Changing a nanobody against an Acidithiobacillus protein

The target, a large polyvalent protein associated domain-containing protein from Acidithiobacillus, or possibly one domain of it: MAIMTQEKKATIATELKKFMPKDWKYSLSVRHHSEIVMIIRSAPIDLLEASGHAGDKECRVSRYFRPAELFPKNPELAELFGKIKDALNLGNYDKSDVMTDYFDVGHYVDLRIGKWDKPFQIAA

The starting binder, a nanobody of 123 residues: QVQLQESGGGLVQAGSSLRLACAATGSTSGIILMGWYRQAPGKQRGMVAIIDINGNTDYADSVKGRFTISRDNAKNTVYLQMNSLKPEDTATYYCHALSEDLSSDDPDLIDYWGQGTQVTVSS

Structure prediction before any mutation:
Amino acid sequence: MAIMTQEKKATIATELKKFMPKDWKYSLSVRHHSEIVMIIRSAPIDLLEASGHAGDKECRVSRYFRPAELFPKNPELAELFGKIKDALNLGNYDKSDVMTDYFDVGHYVDLRIGKWDKPFQIAA
Amino acid sequence: QVQLQESGGGLVQAGSSLRLACAATGSTSGIILMGWYRQAPGKQRGMVAIIDINGNTDYADSVKGRFTISRDNAKNTVYLQMNSLKPEDTATYYCHALSEDLSSDDPDLIDYWGQGTQVTVSS
Repeated sequence: MAIMTQEKKATIATELKKFMPKDWKYSLSVRHHSEIVMIIRSAPIDLLEASGHAGDKECRVSRYFRPAELFPKNPELAELFGKIKDALNLGNYDKSDVMTDYFDVGHYVDLRIGKWDKPFQIAA
Repeated sequence: QVQLQESGGGLVQAGSSLRLACAATGSTSGIILMGWYRQAPGKQRGMVAIIDINGNTDYADSVKGRFTISRDNAKNTVYLQMNSLKPEDTATYYCHALSEDLSSDDPDLIDYWGQGTQVTVSS
């Protein structure tokens, strides 16, 4: 049911390139043929502090996150992360029905700020 | 790891056409999209056209209907067909590639740039 392909990833990457700031570094990968994974490696602003995770090495952003709640004091970051969320969900759906134990999503999304073995870095 | 070589620029009159080419060499298997950006004096570099490995394209509004990006089926060369050229199209045109590092479990996306080719459109 959940399917993520290199073709879908390329489409998502193309959409991200339309709006992502040029000085941000990030990765985009396919996991288990069902999940798109985006890891923001560096940016010129402390994203961990801005999202309330100061001092952490990473932050896994909930796939249901609300941008204004993630960045309550930075509406420009909230807007940007809203666009990131939309791009990562391009072509996605959720037709799951918990009453019938039926799980049907187009693909899963994993967005992270940094990673434990490659922590987020503030760029110059 | 990826080297980009542009060609096809020059001086032409308004209304003319030019075709830019960009050949990618090196570690090209990780390229997921390529495109063209341009920069006029005193301006920031801006996107002109992009094409991904699926053939999906996008264009700046100022060039839609006049410029066409295409990719060689061998996938290492992209072209920009520029028709109905205007003086406002005068700029240095840069080839761009977005590539992933295939040696990593979480491959970074890396931007590569060519050295640029000049397009000058006289009225």

The site spans a helix, neighbouring strands and nearby loops. At the start, the binder's CDR1 and CDR2 lie against the helix around target A10 and T14. CDR3 runs beside the strand at target Y26 to S29, and its acidic side chains pair with target K9, K17, R41 and K115. Numbering is sequential along each chain, and residues belong to the binder unless marked as the target's.

Nothing here is measured: the structures are modelled, and every effect on binding is judged from how a prediction rates the interface. Each mutant is built on and compared with the template, the best design up to that point.

What does D108->Y do in CDR3?

Result: Predicted binding is weaker. D108 lies against target R41 and forms a salt bridge with it, which uncharged tyrosine cannot do. The mutant has no reliable modelled placement, so blaming the lost charge is an inference.

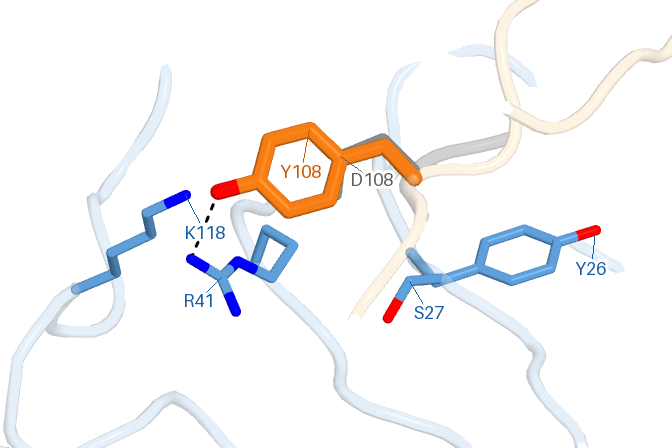
D108->Y beside target Y26, S27, R41 and K118, with the old side chain gray, the new one orange and target residues blue. The close-ups each come from a single predicted structure, whose polar contacts are dashed; the text goes by what most predictions agree on, which may be fewer bonds.

How does the neighbouring change P107->G fare?

Result: Computed binding goes up, and this mutant becomes the template. Proline rests against target S29, whereas glycine makes a backbone-to-backbone hydrogen bond with target L28. Proline lacks an amide hydrogen and restricts the chain, so glycine probably lets the loop meet the strand edge more easily. D106 trades its backbone bond to target R41 for one to target S27 and gains a salt bridge with target R41. The D58 salt bridge to target K18 and the L109 backbone bond to target Y26 drop out.

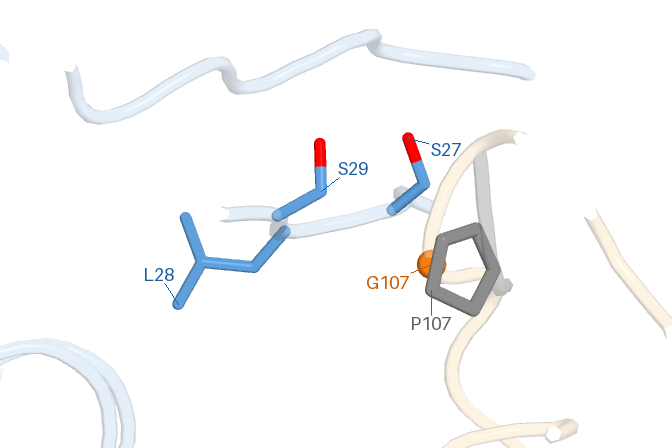
P107->G with target S27, L28 and S29.

What follows from L33->F in CDR1?

Result: The modelled interaction gets much weaker. L33 sits against target T14 on the helix. The phenylalanine mutant cannot be placed with confidence, perhaps because a rigid ring is too bulky for that space.

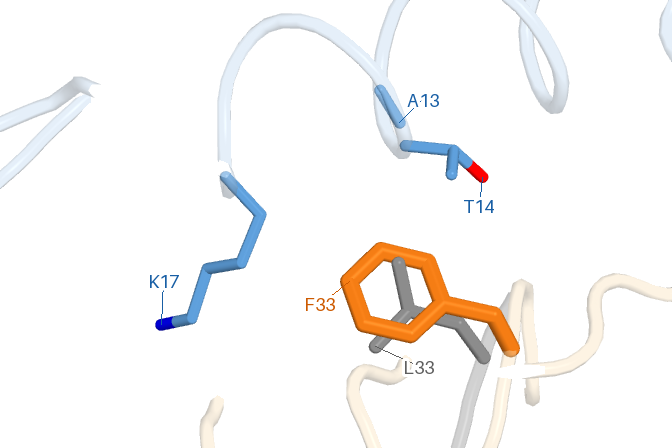
L33->F with target A13, T14 and K17.

What about L33->G + S103->D?

Result: This mutant is far inferior by the score, and its position on the target is uncertain. Glycine removes the side chain that meets target T14, while S103 in CDR3 has no lasting target contact to lose. Taken with L33->F, this suggests that leucine's size suits the helix, although S103->D may share the blame.

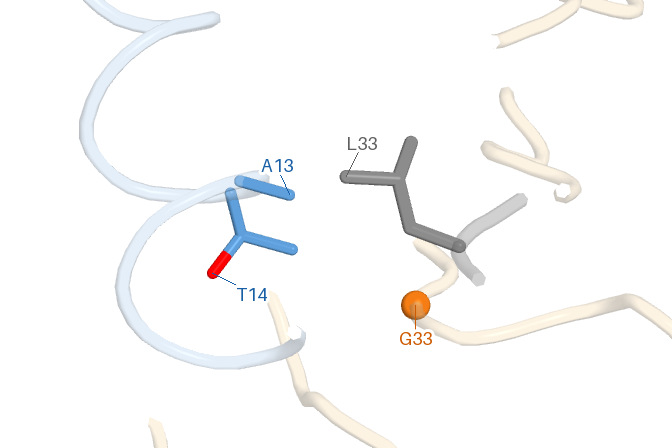
L33->G with target A13 and T14.

How does D108->Q compare with the template?

Result: Computed binding goes down. In this template D108 forms salt bridges with target R41 and K118, whereas glutamine only grazes target S27. D106 also loses its backbone bond to target S27 and its close fit against target R41. With both tyrosine and glutamine falling short, the negative charge appears to matter here.

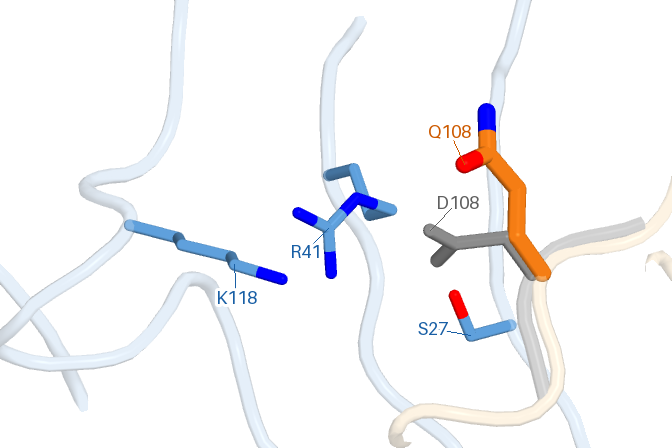
D108->Q with target S27, R41 and K118.

What is the effect of D52->R + D58->E in CDR2?

Result: The pair is predicted to be strongly deleterious. In the template, D52 nestles against target T14 and hydrogen-bonds to it, and D58 touches target K18. The mutant yields no dependable binding arrangement. A long, positive arginine may fit poorly against this lysine-rich helix, but the two changes cannot be separated.

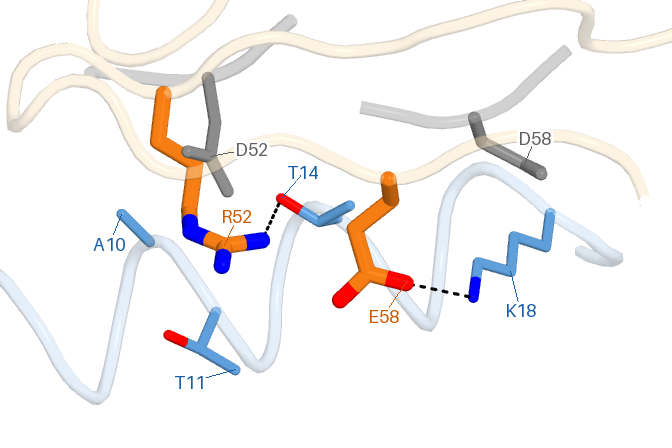
D52->R + D58->E with target A10, T11, T14 and K18.

What happens with N54->T + D108->Y?

Result: Predicted binding is much weaker, and the model cannot settle on a placement. N54 in CDR2 normally touches target E7 and hydrogen-bonds to that residue's backbone and to target T11. Tyrosine at 108 gives up the charge that pairs with target R41 and K118. That change is already unfavorable alone in the starting design, so threonine's share is unclear.

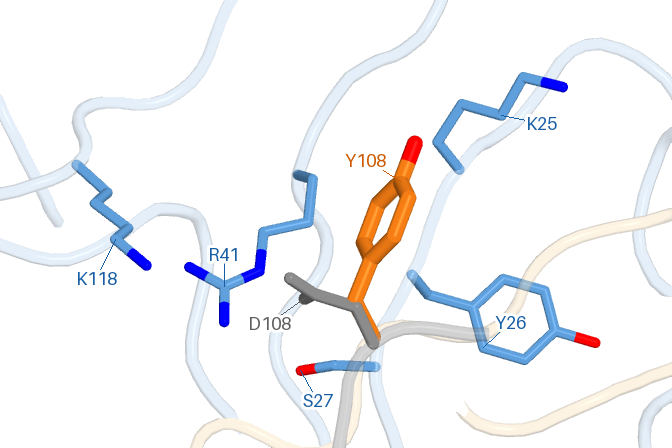
D108->Y with target K25, Y26, S27, R41 and K118.

How does N54->M + D111->W turn out?

Result: The mutant is inferior by the score. Methionine keeps contact with target E7 but loses asparagine's hydrogen bonds. Tryptophan, in CDR3, exchanges a salt bridge to target K17 for contact with target K25 and Y26. Y37, H96 and L98 gain interactions with target K17, while D106 fits less closely against target R41. The new contacts seem not to repay the lost polar ones, though either change could be responsible.

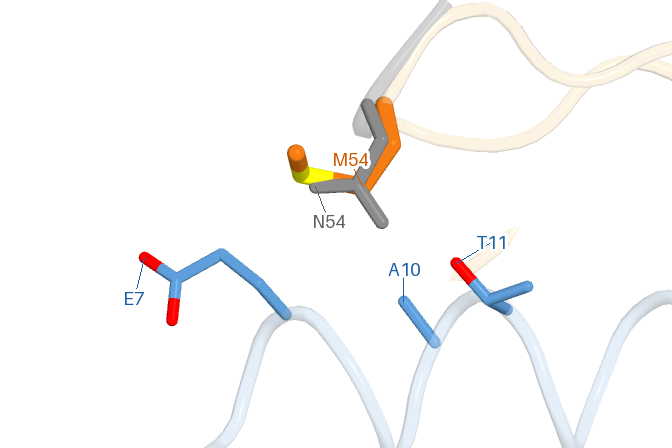
N54->M with target E7, A10 and T11.

What does G107->S do?

Result: The modelled interaction gets weaker. Serine keeps the backbone hydrogen bond to target L28 and adds contact with target S29, so the contacts do not explain the decline. Since glycine outperforms both proline and serine, the loop may need its backbone freedom or its lack of bulk.

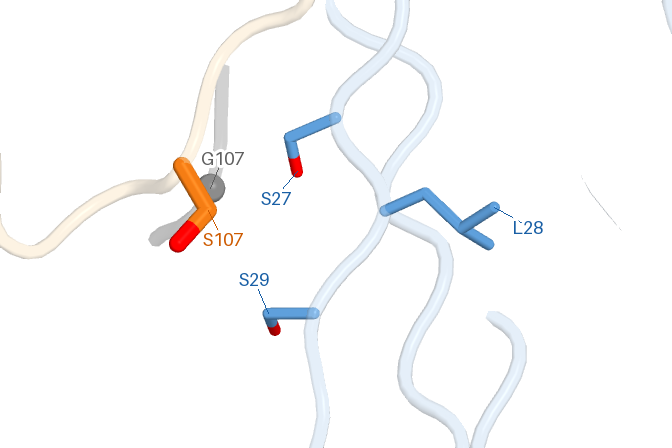
G107->S with target S27, L28 and S29.

What comes of T57->S in CDR2?

Result: The change is predicted to be neutral, and the template stays as it is. Neither threonine nor serine holds a steady contact with the target, so removing a methyl group plausibly costs little.

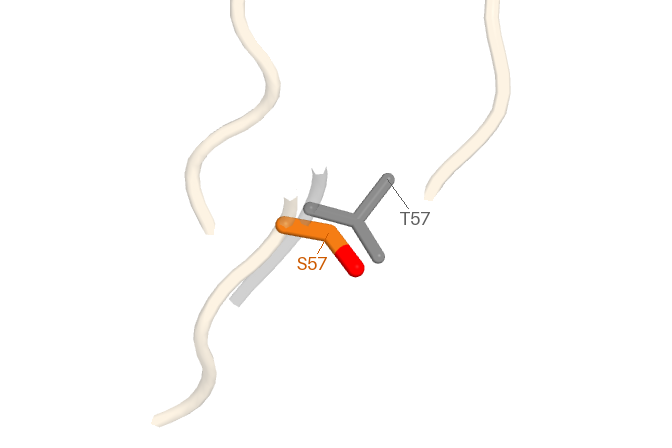
T57->S, with no target residue near enough to be drawn.

How does S104->D fare in CDR3?

Result: Predicted binding is stronger, and the change joins P107->G in the template. Serine has no consistent partner, but aspartate forms a salt bridge with target K118, extending the loop's acidic stretch along a basic patch. L109 regains its backbone bond to target Y26 and touches target L28, and I32 meets target A13. The added charge may help seat the whole loop.

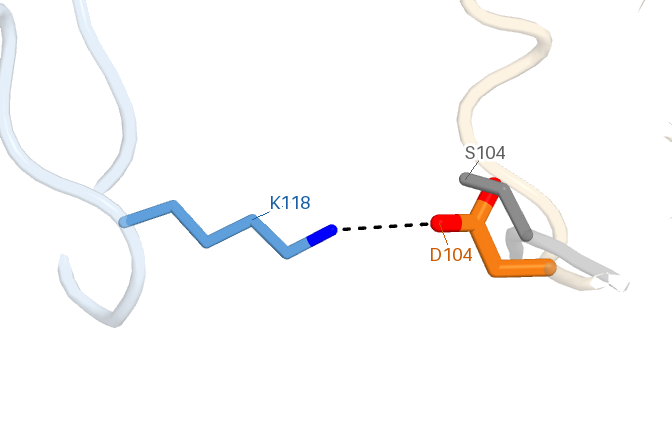
S104->D with target K118.

What is the effect of D52->E?

Result: Computed binding goes down sharply. Aspartate hydrogen-bonds to target T14, while glutamate bonds to and presses against both target T11 and T14, and I50 gains contact with target T14. However, I32 loses target A10 and A13, and I53 loses target A10. The longer side chain may push its neighbours off the helix, a reading that also fits the arginine mutant. Extra contacts at one residue need not improve the interface.

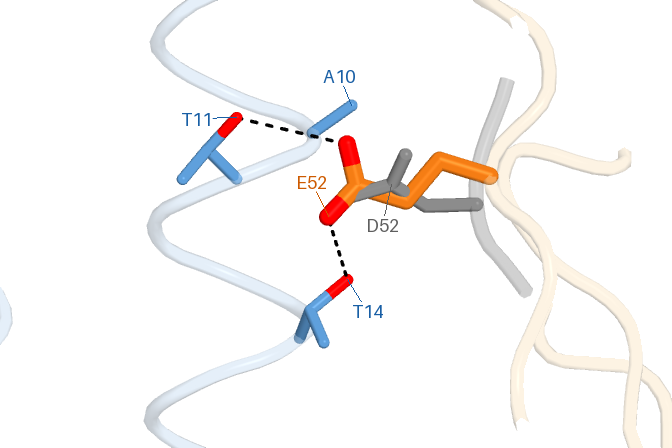
D52->E with target A10, T11 and T14.

What happens with N54->Y + L98->V?

Result: This mutant is far superior by the score and becomes the template. Tyrosine replaces asparagine's hydrogen bonds to target E7 and T11 with a broad contact across target Q6, E7 and A10. In CDR3, valine touches target K17, where leucine has no steady contact.

The surroundings shift too. L33 reaches target A13, framework Y37 bonds to the backbone of target K17, and framework M47 meets target K18. I32 leaves the helix, and D52 loses its hydrogen bond to target T14. A closer nonpolar fit along the helix is a plausible cause, but neither change can be credited alone.

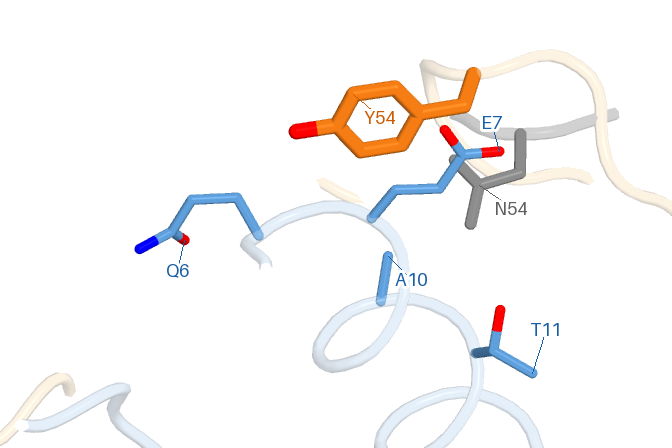
N54->Y with target Q6, E7, A10 and T11.

What does Y54->F do?

Result: Predicted binding is essentially unchanged, and tyrosine is kept. Phenylalanine covers the same target residues, Q6, E7 and A10. The hydroxyl therefore seems dispensable, with the ring supplying the contact.

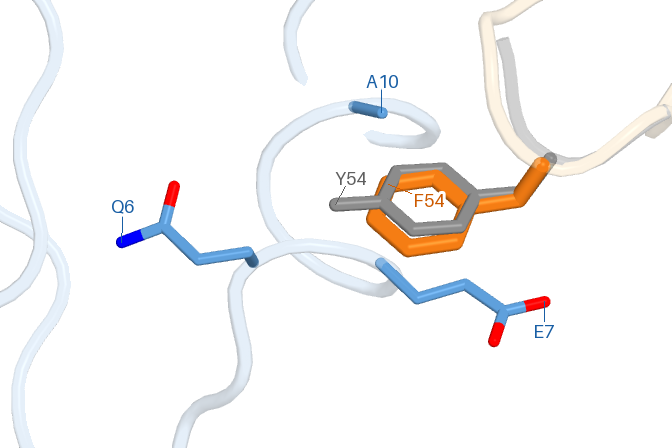
Y54->F with target Q6, E7 and A10.

How does V98->D turn out?

Result: The modelled interaction gets much weaker. Aspartate keeps valine's contact with target K17 and adds a salt bridge to it. Yet D104 loses its salt bridge to target K118, and D106 no longer lies snugly against target I39 and R41. Placing a charge in this close contact may cost favorable interactions with water and pull CDR3 out of position.

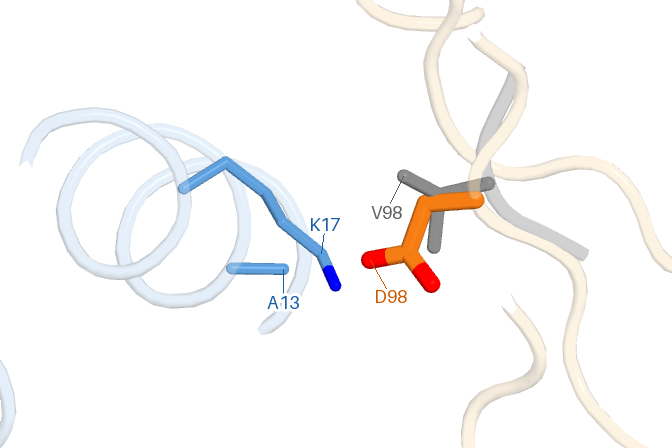
V98->D with target A13 and K17.

What follows from N56->S in CDR2?

Result: Computed binding stays about level, and the change is not carried forward. Serine loses asparagine's hydrogen bond to target E7 and finds no regular partner, while Y37 gains a hydrogen bond to target K22. The bond from N56 is either minor or offset.

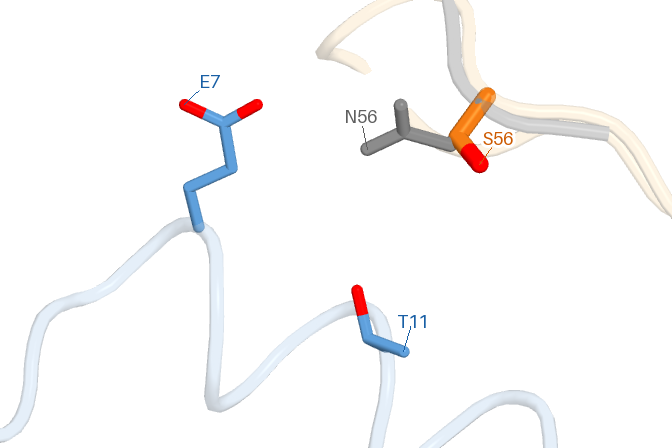
N56->S with target E7 and T11.

The best design overall carries N54->Y + L98->V + S104->D + P107->G. Its predicted binding is much stronger than that of the starting nanobody, and its interface is modelled with confidence.

Its sequence: QVQLQESGGGLVQAGSSLRLACAATGSTSGIILMGWYRQAPGKQRGMVAIIDIYGNTDYADSVKGRFTISRDNAKNTVYLQMNSLKPEDTATYYCHAVSEDLSDDDGDLIDYWGQGTQVTVSS

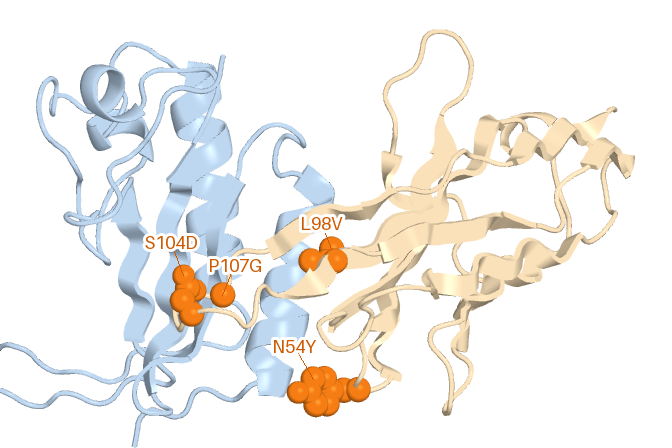
The whole final complex, with the target pale blue, the binder pale orange and the side chains that differ from the start as orange spheres.

Along the target's strands and basic patch, the predictions favor an acidic CDR3 with a pliable backbone. Aspartates at 104, 106 and 108 pair with target R41, K115 and K118. Glycine at 107 and L109 make backbone bonds to target L28 and Y26. E100 and D111 meet target K9 and K17, though neither is tested alone.

Along the helix, they favor side chains of well-matched size: leucine at 33 against target A13 and T14, and a short aspartate at 52. An aromatic ring at 54 over target Q6, E7 and A10 is favored together with a small, nonpolar valine at 98 against target K17. Positions 56 and 57 tolerate serine.

The predictions argue against removing the charge at 108, putting proline or serine at 107, enlarging 33 or 52, and probably stripping the side chain from 33. They also disfavor aspartate at 98: even on this lysine-rich surface, a new salt bridge is not expected to help if it unsettles the rest of the interface.